# An antibody Fv against a Poribacteria Smr domain

The binder covers a patch of an Smr domain-containing protein from Poribacteria bacterium, made up of a helix, the polar loop leading into it, and a neighboring strand and loop rich in aromatic side chains. All structures and binding outcomes here are computed, and none has been tested by experiment.

Target sequence: MVKLDLHGVKHDKIHDTVEDFILCHDPPLEIITGNSGKMKQLVIEKLSEYDFQYRYKDWMNLGSLIIYETDDCQRSEG

Starting Fv: VH: QVQLQQSGTELVMPGASVKMSCKASGYIFTQYAMHWVKQRPGQGLEWIGSIDLVFNKVSHNEKFKGKATLTVDESSSTAYMQLSSLTSEDSAVYFCSRFDILLLYSDYWGQGTSVTVSS VL: DIVLTQSPAILSVSPGERVSFSCRASQNVNDNLHWYQQRTNESPRLIIKYIDDLLSGIPSRFSGSGSGTDFTLSINSVESEDIADYYCQQINSLPLTFGGGTKLELK

Folding the sequences together gives this model.
């Protein structure tokens, strides 16, 4: 799984960085946002322009988003 | 047109249980979490817990573990909270709120359910 | 638990005045800080998310600032419709917590 780590990337560069990443790679992809809610918001704003599905890696780790093709999205299993 | 419609006022005796409802409409119920919040008269807000329909996870504020039980009925898009062993400390208004699990904030709130525990 | 301390408890101002609400966190909450308005007999309403991001429909006279542990909500010219209780909330860590609130009233 190809990963993009956004730690240290300035907020005004996030949209272009994320766009370059998702245009150059195929899902599944991981984007590491860290614990900033503003970073998460910027990433999700860019992702919403595309026909992907995305969710946090798990409930206890909200520092990473996983990106899927639209038919790969599933609820967690119990 | 997102709406959260909560059940009506409850007058109850100490030691009883009460189950209140929060019926959701205008959005895909299973793509969000439902939060529950307590507000005692003239006092602030206290987070009770959440039921997350995306991760199938219930989380409680430790203070309310054992007091509050959170459930859902997906077919009716309704969230429930049951309060057990009621005391005067439980007299409050209880809100449900829709929590966006991607953007991490509560954007819509129910009108509140008032619970009064009489002596 | 992260404690959010709001001060003062009550703000009494005249219409048109600038007012500021303080919220101080007991530990770093990064930018994970929201502001709510609650008018008498109403539900809480989210007005600012992530320190300074105004929700749609919130008047531009509202603004937020701060970072880490010190946060401020401001109204640059108070109107009568702004009479309410104001709460900060952190969503940095569980349990989610609110400040004790600041009541805004007109003199």
């Amino acid at each position: 799984m190809v990963k993009l780590d956004l730690h240290g990337v300035k907020h005004d560069k996030i949209h272009d960085t994320v766009e370059d990443f998702i245009l150059c790679h195929d899902p599944p992809l991981e984007i590491i946002t860290g614990n900033s809610g503003k970073m998460k918001q910027l990433v999700i704003e860019k992702l919403s322009e595309y026909d992907f599905q995305y969710r946090y890696k798990d409930w206890m780790n909200l520092g990473s988003l996983i990106i899927y093709e639209t038919d790969d999205c599933q609820r967690s299993e119990g | 047109q997102v709406q959260l419609q909560q059940s009506g006022t409850e007058l109850v005796m100490p030691g009883a249980s009460v189950k209140m409802s929060c019926k959701a409409s205008g959005y895909i119920f299973t793509q969000y979490a439902m939060h529950w919040v307590k507000q005692r008269p003239g006092q602030g807000l206290e987070w009770i817990g959440s039921i997350d329909l995306v991760f199938n996870k219930v989380s409680h504020n430790e203070k309310f573990k054992g007091k509050a039980t959170l459930t859902v009925d997906e077919s009716s898009s309704t969230a429930y909270m049951q309060l057990s062993s009621l005391t005067s400390e439980d007299s409050a208004v209880y809100f449900c709120s829709r929590f966006d699990i991607l953007l991490l904030y509560s954007d819509y709130w129910g009108q509140g359910t008032s619970v009064t525990v009489s002596s | 638990d992260i404690v959010l301390t709001q001060s003062p408890a009550i703000l009494s101002v005249s219409p048109g005045e600038r007012v500021s609400f303080s919220c101080r966190a007991s530990q770093n909450v990064n930018d994970n800080l929201h502001w709510y308005q609650q008018r008498t007999n109403e539900s809480p309403r989210l007005i600012i998310k992530y320190i300074d991001d105004l929700l749609s429909g919130i008047p531009s006279r509202f603004s937020g600032s701060g970072s880490g542990t010190d946060f401020t909500l401001s109204i640059n010219s108070v109107e009568s419709e702004d009479i309410a209780d104001y709460y900060c909330q952190q969503i940095n860590s569980l349990p989610l917590t609110f400040g004790g609130g600041t009541k805004l009233e007109l003199k």

Residues are numbered sequentially along each chain, not by an antibody scheme. The light chain faces target Asn35 and Ser36 in the polar loop and Gly37, Lys38 and Gln41 in the helix. Heavy-chain CDR-H3 lies across the helix and the strand carrying target Tyr54 and Tyr56, while CDR-H2 reaches target Trp59. Each design is built on the best one so far and compared with it. This reference is initially the starting Fv.

## The Trp59 loop and the start of the helix

Binding strength for the heavy-chain T30I + S59W design seems lower than for the reference in the model. Position 30 has no steady target contact as either residue. Heavy-chain Ser59 only grazes target Trp59, whereas the new tryptophan rests against it, and heavy-chain Phe55 gains contact with target Arg55. These added contacts do not explain the decline.

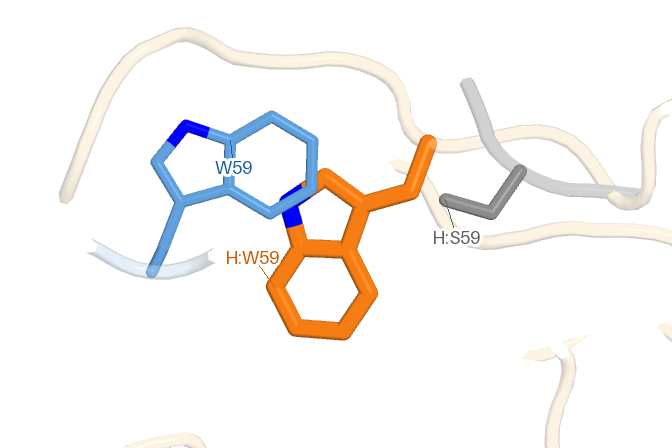
Heavy-chain S59W beside target Trp59, with the old side chain in gray, the new one in orange and target residues in blue. In every panel, a dashed line is a polar contact in that particular model; the text follows the consensus of the predictions, so the two can differ.

Given heavy-chain S59T + light-chain D31E, the model would expect greatly diminished binding. The complex cannot be placed reliably, so the new contacts are unknown. In the reference, light-chain Asp31 hydrogen-bonds to target Ser36 and to the backbone of Gly37 and Lys38. A short carboxylate suits the exposed backbone NH groups at the start of a helix, and glutamate may overshoot them, though S59T could also contribute.

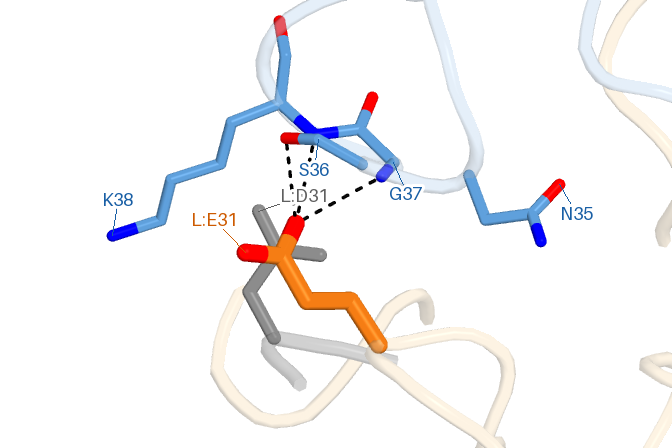
Light-chain D31E with target Asn35, Ser36, Gly37 and Lys38.

With light-chain D31T + K49T, predicted affinity falls steeply. No dependable binding mode emerges. Threonine lacks the charge and paired oxygens of Asp31, and it is probably too short to replace framework Lys49 in its hydrogen bond to target Gln41. Either loss could matter.

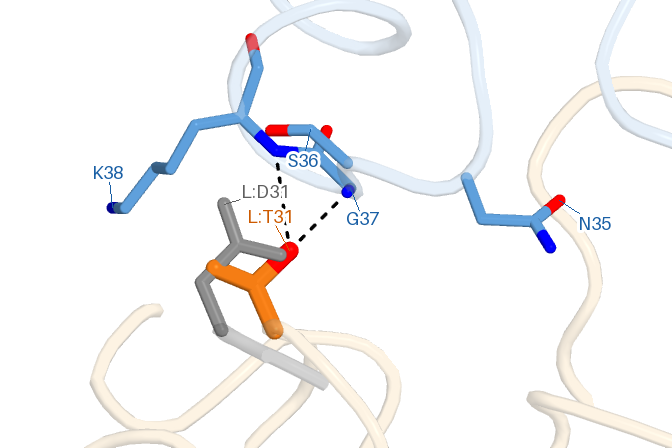
Light-chain D31T with target Asn35, Ser36, Gly37 and Lys38.

The heavy-chain F55S + light-chain N32H design is predicted to be a much weaker binder than the reference. Its position on the target is uncertain. Heavy-chain Phe55 normally lies against target Tyr56, Asp58 and Trp59, a surface that serine is too small to cover. Light-chain Asn32 hydrogen-bonds to the backbone of target Asn35 and Gly37, with a geometry that a histidine ring may not reproduce.

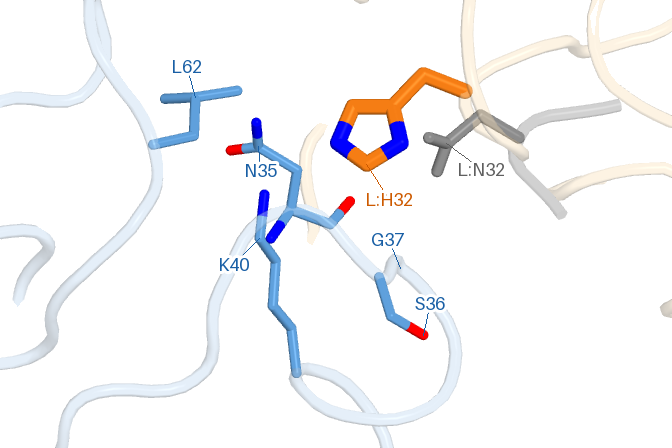
Light-chain N32H with target Asn35, Ser36, Gly37, Lys40 and Leu62.

Computed binding strength for light-chain D31S + D53G is far below that of the reference. Again the model finds no convincing arrangement. Serine offers only a neutral hydroxyl in place of the Asp31 carboxylate, and glycine removes the side chain that hydrogen-bonds to target Gln41. Losing negative charge near target Lys38 is also likely to be costly.

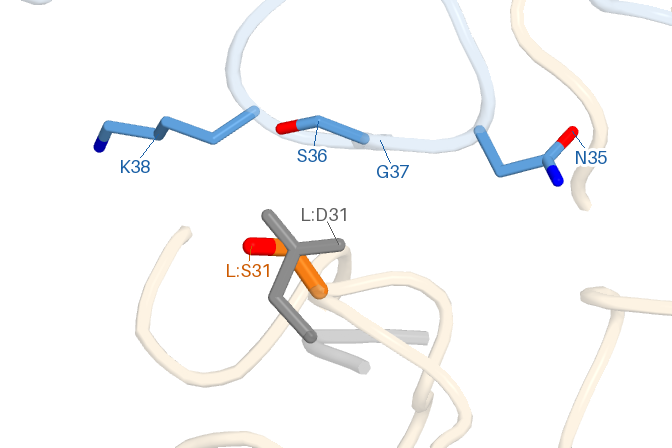
Light-chain D31S with target Asn35, Ser36, Gly37 and Lys38.

## The hydrophobic center and its rim

Given heavy-chain L104I + light-chain D52E, binding is expected to be sharply reduced. Heavy-chain Leu104 nestles against target Lys40, Tyr56 and Leu62, but isoleucine, which branches closer to the backbone, only skims them. Light-chain Glu52 does not keep the salt bridge from Asp52 to target Lys38, and the backbone hydrogen bond from light-chain Tyr50 to that lysine also disappears. Even conservative substitutions can evidently loosen this fit.

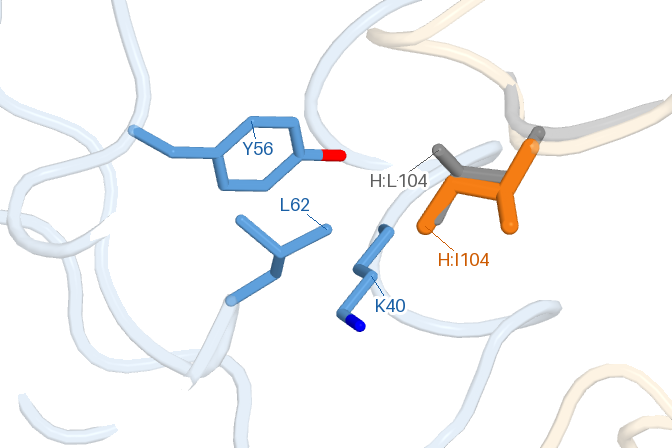
Heavy-chain L104I with target Lys40, Tyr56 and Leu62.

In the event of heavy-chain L102S, modelled affinity drops heavily. Leu102 sits against target Tyr54 and Tyr56 and makes a backbone hydrogen bond to Tyr56. With serine, the Fv has no reliable placement. Since this substitution comes alone, the loss belongs to it. Serine could in principle make the same backbone bond, so the leucine's nonpolar contact with the tyrosines is probably what is missed.

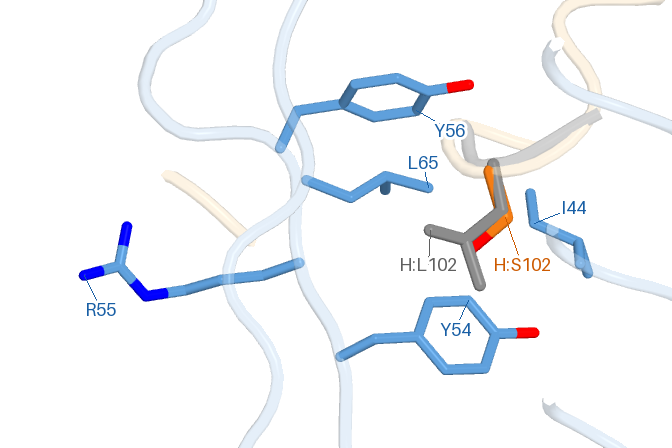
Heavy-chain L102S with target Ile44, Tyr54, Arg55, Tyr56 and Leu65.

The heavy-chain S59E design is predicted to bind about as well as the reference, which stays in place. Glutamate makes fuller contact with target Trp59 than serine does. However, heavy-chain Lys57 loses its own contact with that tryptophan, and light-chain Tyr50 loses its backbone hydrogen bond to target Lys38. The gain and losses may cancel.

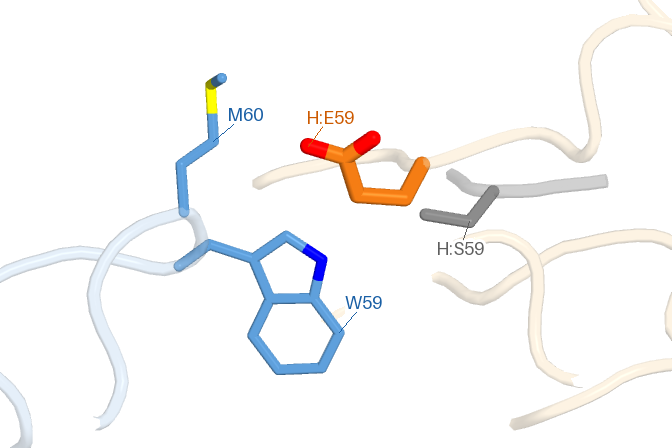
Heavy-chain S59E with target Trp59 and Met60.

Binding strength for heavy-chain L103S + L104A seems far lower than for the reference in the prediction. The model cannot settle on a complex. In the reference, Leu103 covers target Gln41 and Ile44 on the helix, while Leu104 fits between target Lys40, Tyr56 and Leu62. Shrinking both presumably strips away much of the buried nonpolar surface, though their separate shares are unknown.

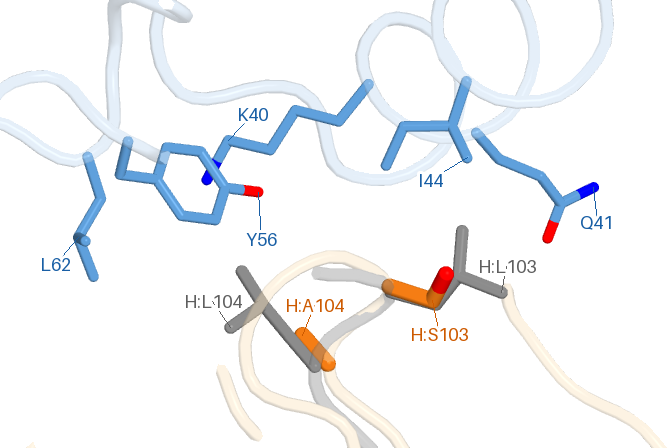
Heavy-chain L103S + L104A with target Lys40, Gln41, Ile44, Tyr56 and Leu62.

## The aromatic strand and Lys38

Given heavy-chain F55Y + light-chain D53E, the model would expect improved binding. Heavy-chain Tyr55 keeps the ring contact with target Trp59, trades contact with Tyr56 and Asp58 for Arg55, and hydrogen-bonds to the Tyr56 backbone, plausibly through its added hydroxyl. Light-chain Glu53 retains the hydrogen bond to target Gln41, and its longer side chain also forms a salt bridge with Lys38. Either could account for the gain. Both are carried forward in the new reference.

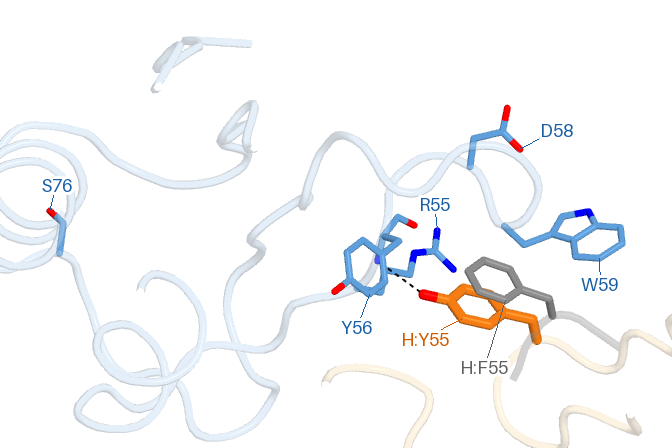
Heavy-chain F55Y with target Arg55, Tyr56, Asp58 and Trp59.

With heavy-chain L102F + light-chain D52E, affinity will probably decrease, according to the model. Heavy-chain Phe102 keeps the leucine's contacts with target Tyr54 and Tyr56, including the backbone bond, and adds Arg55. Light-chain Glu52 holds the salt bridge to target Lys38 this time, but the backbone hydrogen bond from light-chain Tyr50 is lost. That bond vanishes in both D52E designs, yet it also does so with heavy-chain S59E at no net cost, so it is an incomplete explanation.

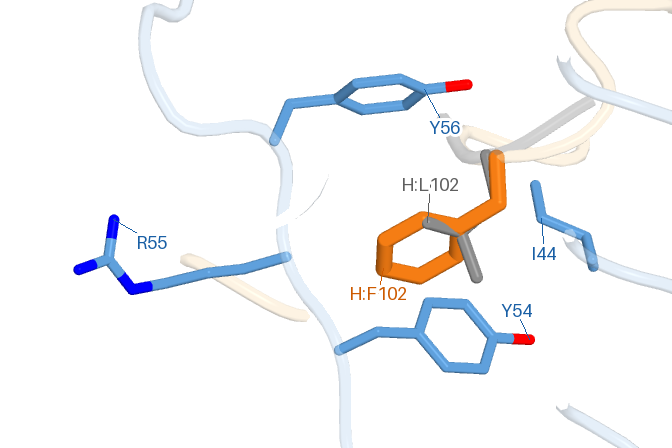
Heavy-chain L102F with target Ile44, Tyr54, Arg55 and Tyr56.

The heavy-chain S59M + L104I design is a weaker predicted binder than the reference. Methionine reaches target Trp59 and Met60, where serine makes only glancing contact with the tryptophan. Ile104 contacts target Lys40 and Leu62, as Leu104 does in the current reference. The contacts leave the decline unexplained, although both designs containing L104I fall behind, which hints that leucine's shape fits better.

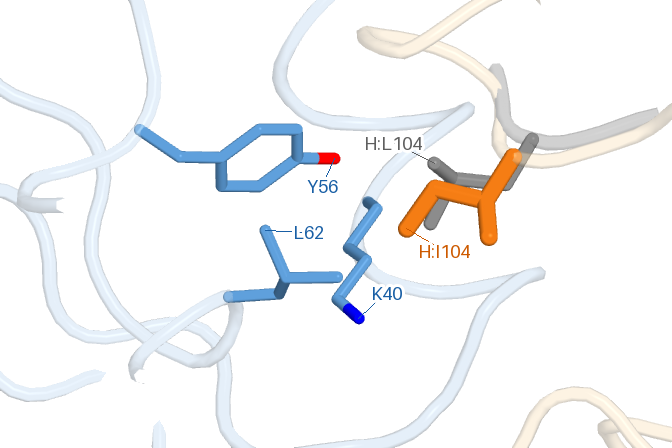
Heavy-chain L104I with target Lys40, Tyr56 and Leu62.

## The Asn35 loop and the CDR3 loops

Computed binding strength for light-chain N30I is higher than for the reference. Asn30 merely brushes target Asn35, while isoleucine lies against both Asn35 and Ser36. Even a polar loop offers carbon atoms for close contact, and isoleucine may also shelter the neighboring hydrogen bonds from water. This substitution is responsible on its own and joins the reference.

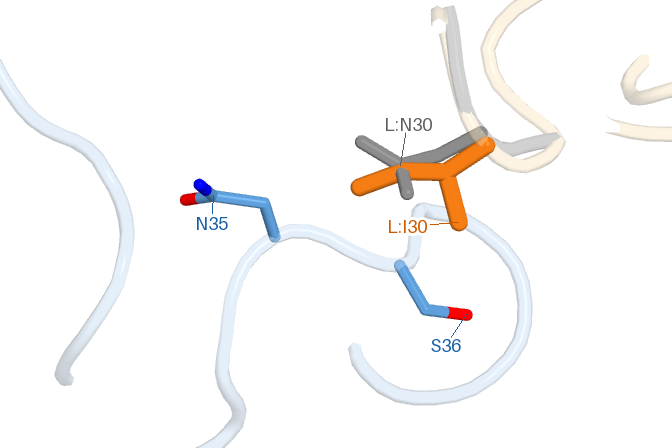
Light-chain N30I with target Asn35 and Ser36.

Given heavy-chain I101V + light-chain I91V, the model would expect essentially unaltered binding. Heavy-chain position 101 only grazes target Tyr56 as either residue, and light-chain position 91 has no steady target contact. Trimming a methyl group from each appears to matter little, and the reference is unchanged.

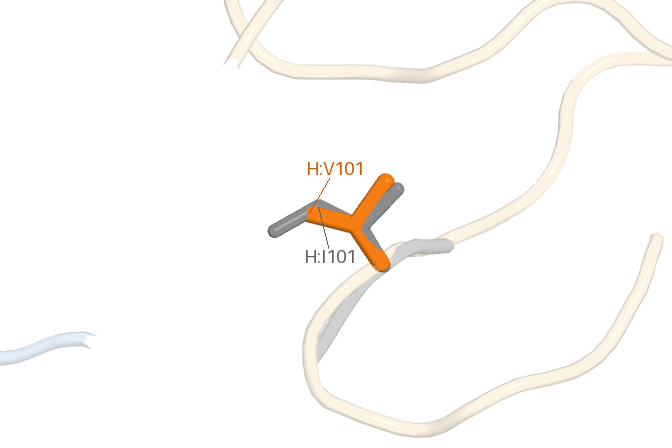
Heavy-chain I101V, with no target residue close enough to be drawn.

In the event of heavy-chain I101V + light-chain L96Y, predicted affinity increases. Heavy-chain Val101 again only skims target Tyr56, and neither leucine nor tyrosine at light-chain position 96 touches the target consistently, so direct contacts do not explain the gain. The previous design points toward L96Y without isolating it. A tyrosine there might brace the loops where the two chains meet. Both substitutions enter the reference.

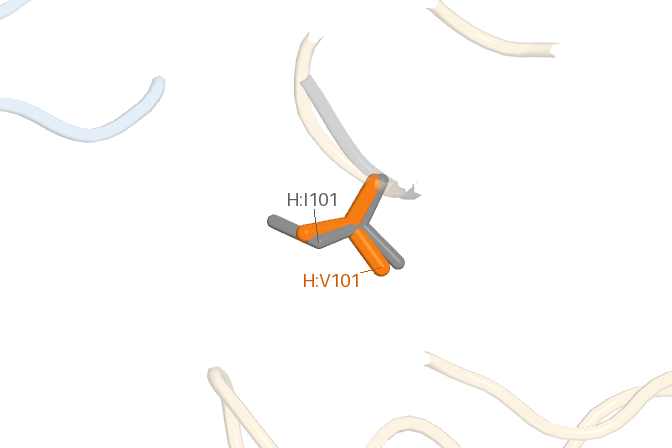
Heavy-chain I101V, shown without target residues because none is near enough.

The heavy-chain L102T + light-chain D31E design is modelled as a far weaker binder than the reference. Heavy-chain Thr102 keeps the backbone bond to target Tyr56 but touches Ile44 instead of the two tyrosines. Light-chain Glu31 still hydrogen-bonds to target Ser36 and contacts Lys38, yet loses the bonds to the Gly37 and Lys38 backbone. Both changes fit the earlier results at these positions.

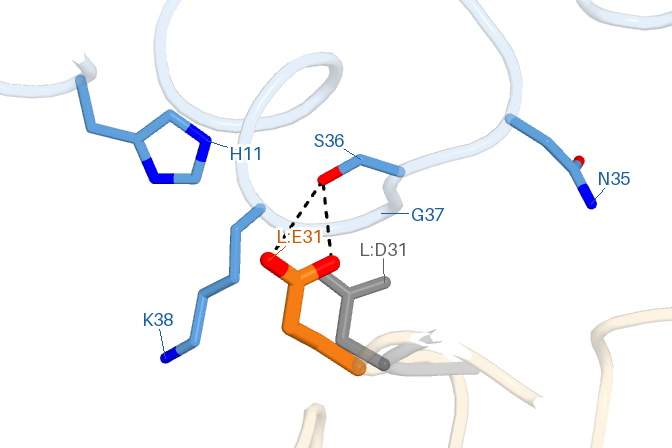
Light-chain D31E with target Asn35, Ser36, Gly37 and Lys38.

## What this surface asks of a binder

The best design carries heavy-chain F55Y + I101V and light-chain N30I + D53E + L96Y. It is predicted to bind far better than the starting Fv, with a confidently modelled interface.

Final Fv: VH: QVQLQQSGTELVMPGASVKMSCKASGYIFTQYAMHWVKQRPGQGLEWIGSIDLVYNKVSHNEKFKGKATLTVDESSSTAYMQLSSLTSEDSAVYFCSRFDVLLLYSDYWGQGTSVTVSS VL: DIVLTQSPAILSVSPGERVSFSCRASQNVIDNLHWYQQRTNESPRLIIKYIDELLSGIPSRFSGSGSGTDFTLSINSVESEDIADYYCQQINSLPYTFGGGTKLELK

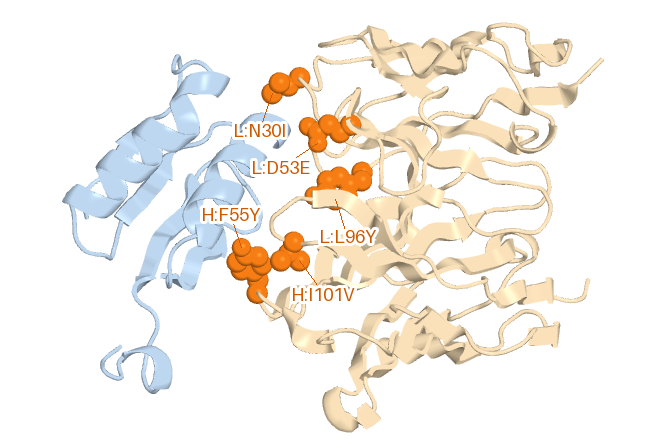
The whole final complex, with the target in pale blue, the binder in pale orange and side chains that differ from the start as orange spheres.

The predictions favor a hydrophobic center of heavy-chain Leu102, Leu103 and Leu104, covering target Tyr54, Tyr56, Leu62 and the adjacent helix. The evidence is most direct for Leu102. Beside it, they favor heavy-chain Tyr55, which combines ring contact at target Trp59 with a hydrogen bond to the strand backbone.

At the start of the helix, they favor short polar side chains, light-chain Asp31 and Asn32, bonded to the target backbone, with nonpolar Ile30 alongside. Light-chain Asp52 and Glu53 supply negative charge for target Lys38, while light-chain Glu53 and Lys49 hydrogen-bond to Gln41. Light-chain Tyr96 with heavy-chain Val101 is also favored, for reasons the contacts do not reveal.

The predictions argue against small or polar residues in the heavy-chain leucine stretch and against replacing light-chain Asp31. They also discourage heavy-chain L104I and light-chain D52E, although these, like the Asp31 replacements, appear only alongside other substitutions. No design with a larger side chain at heavy-chain position 59 improves predicted binding, so extra contact with the target is not enough by itself.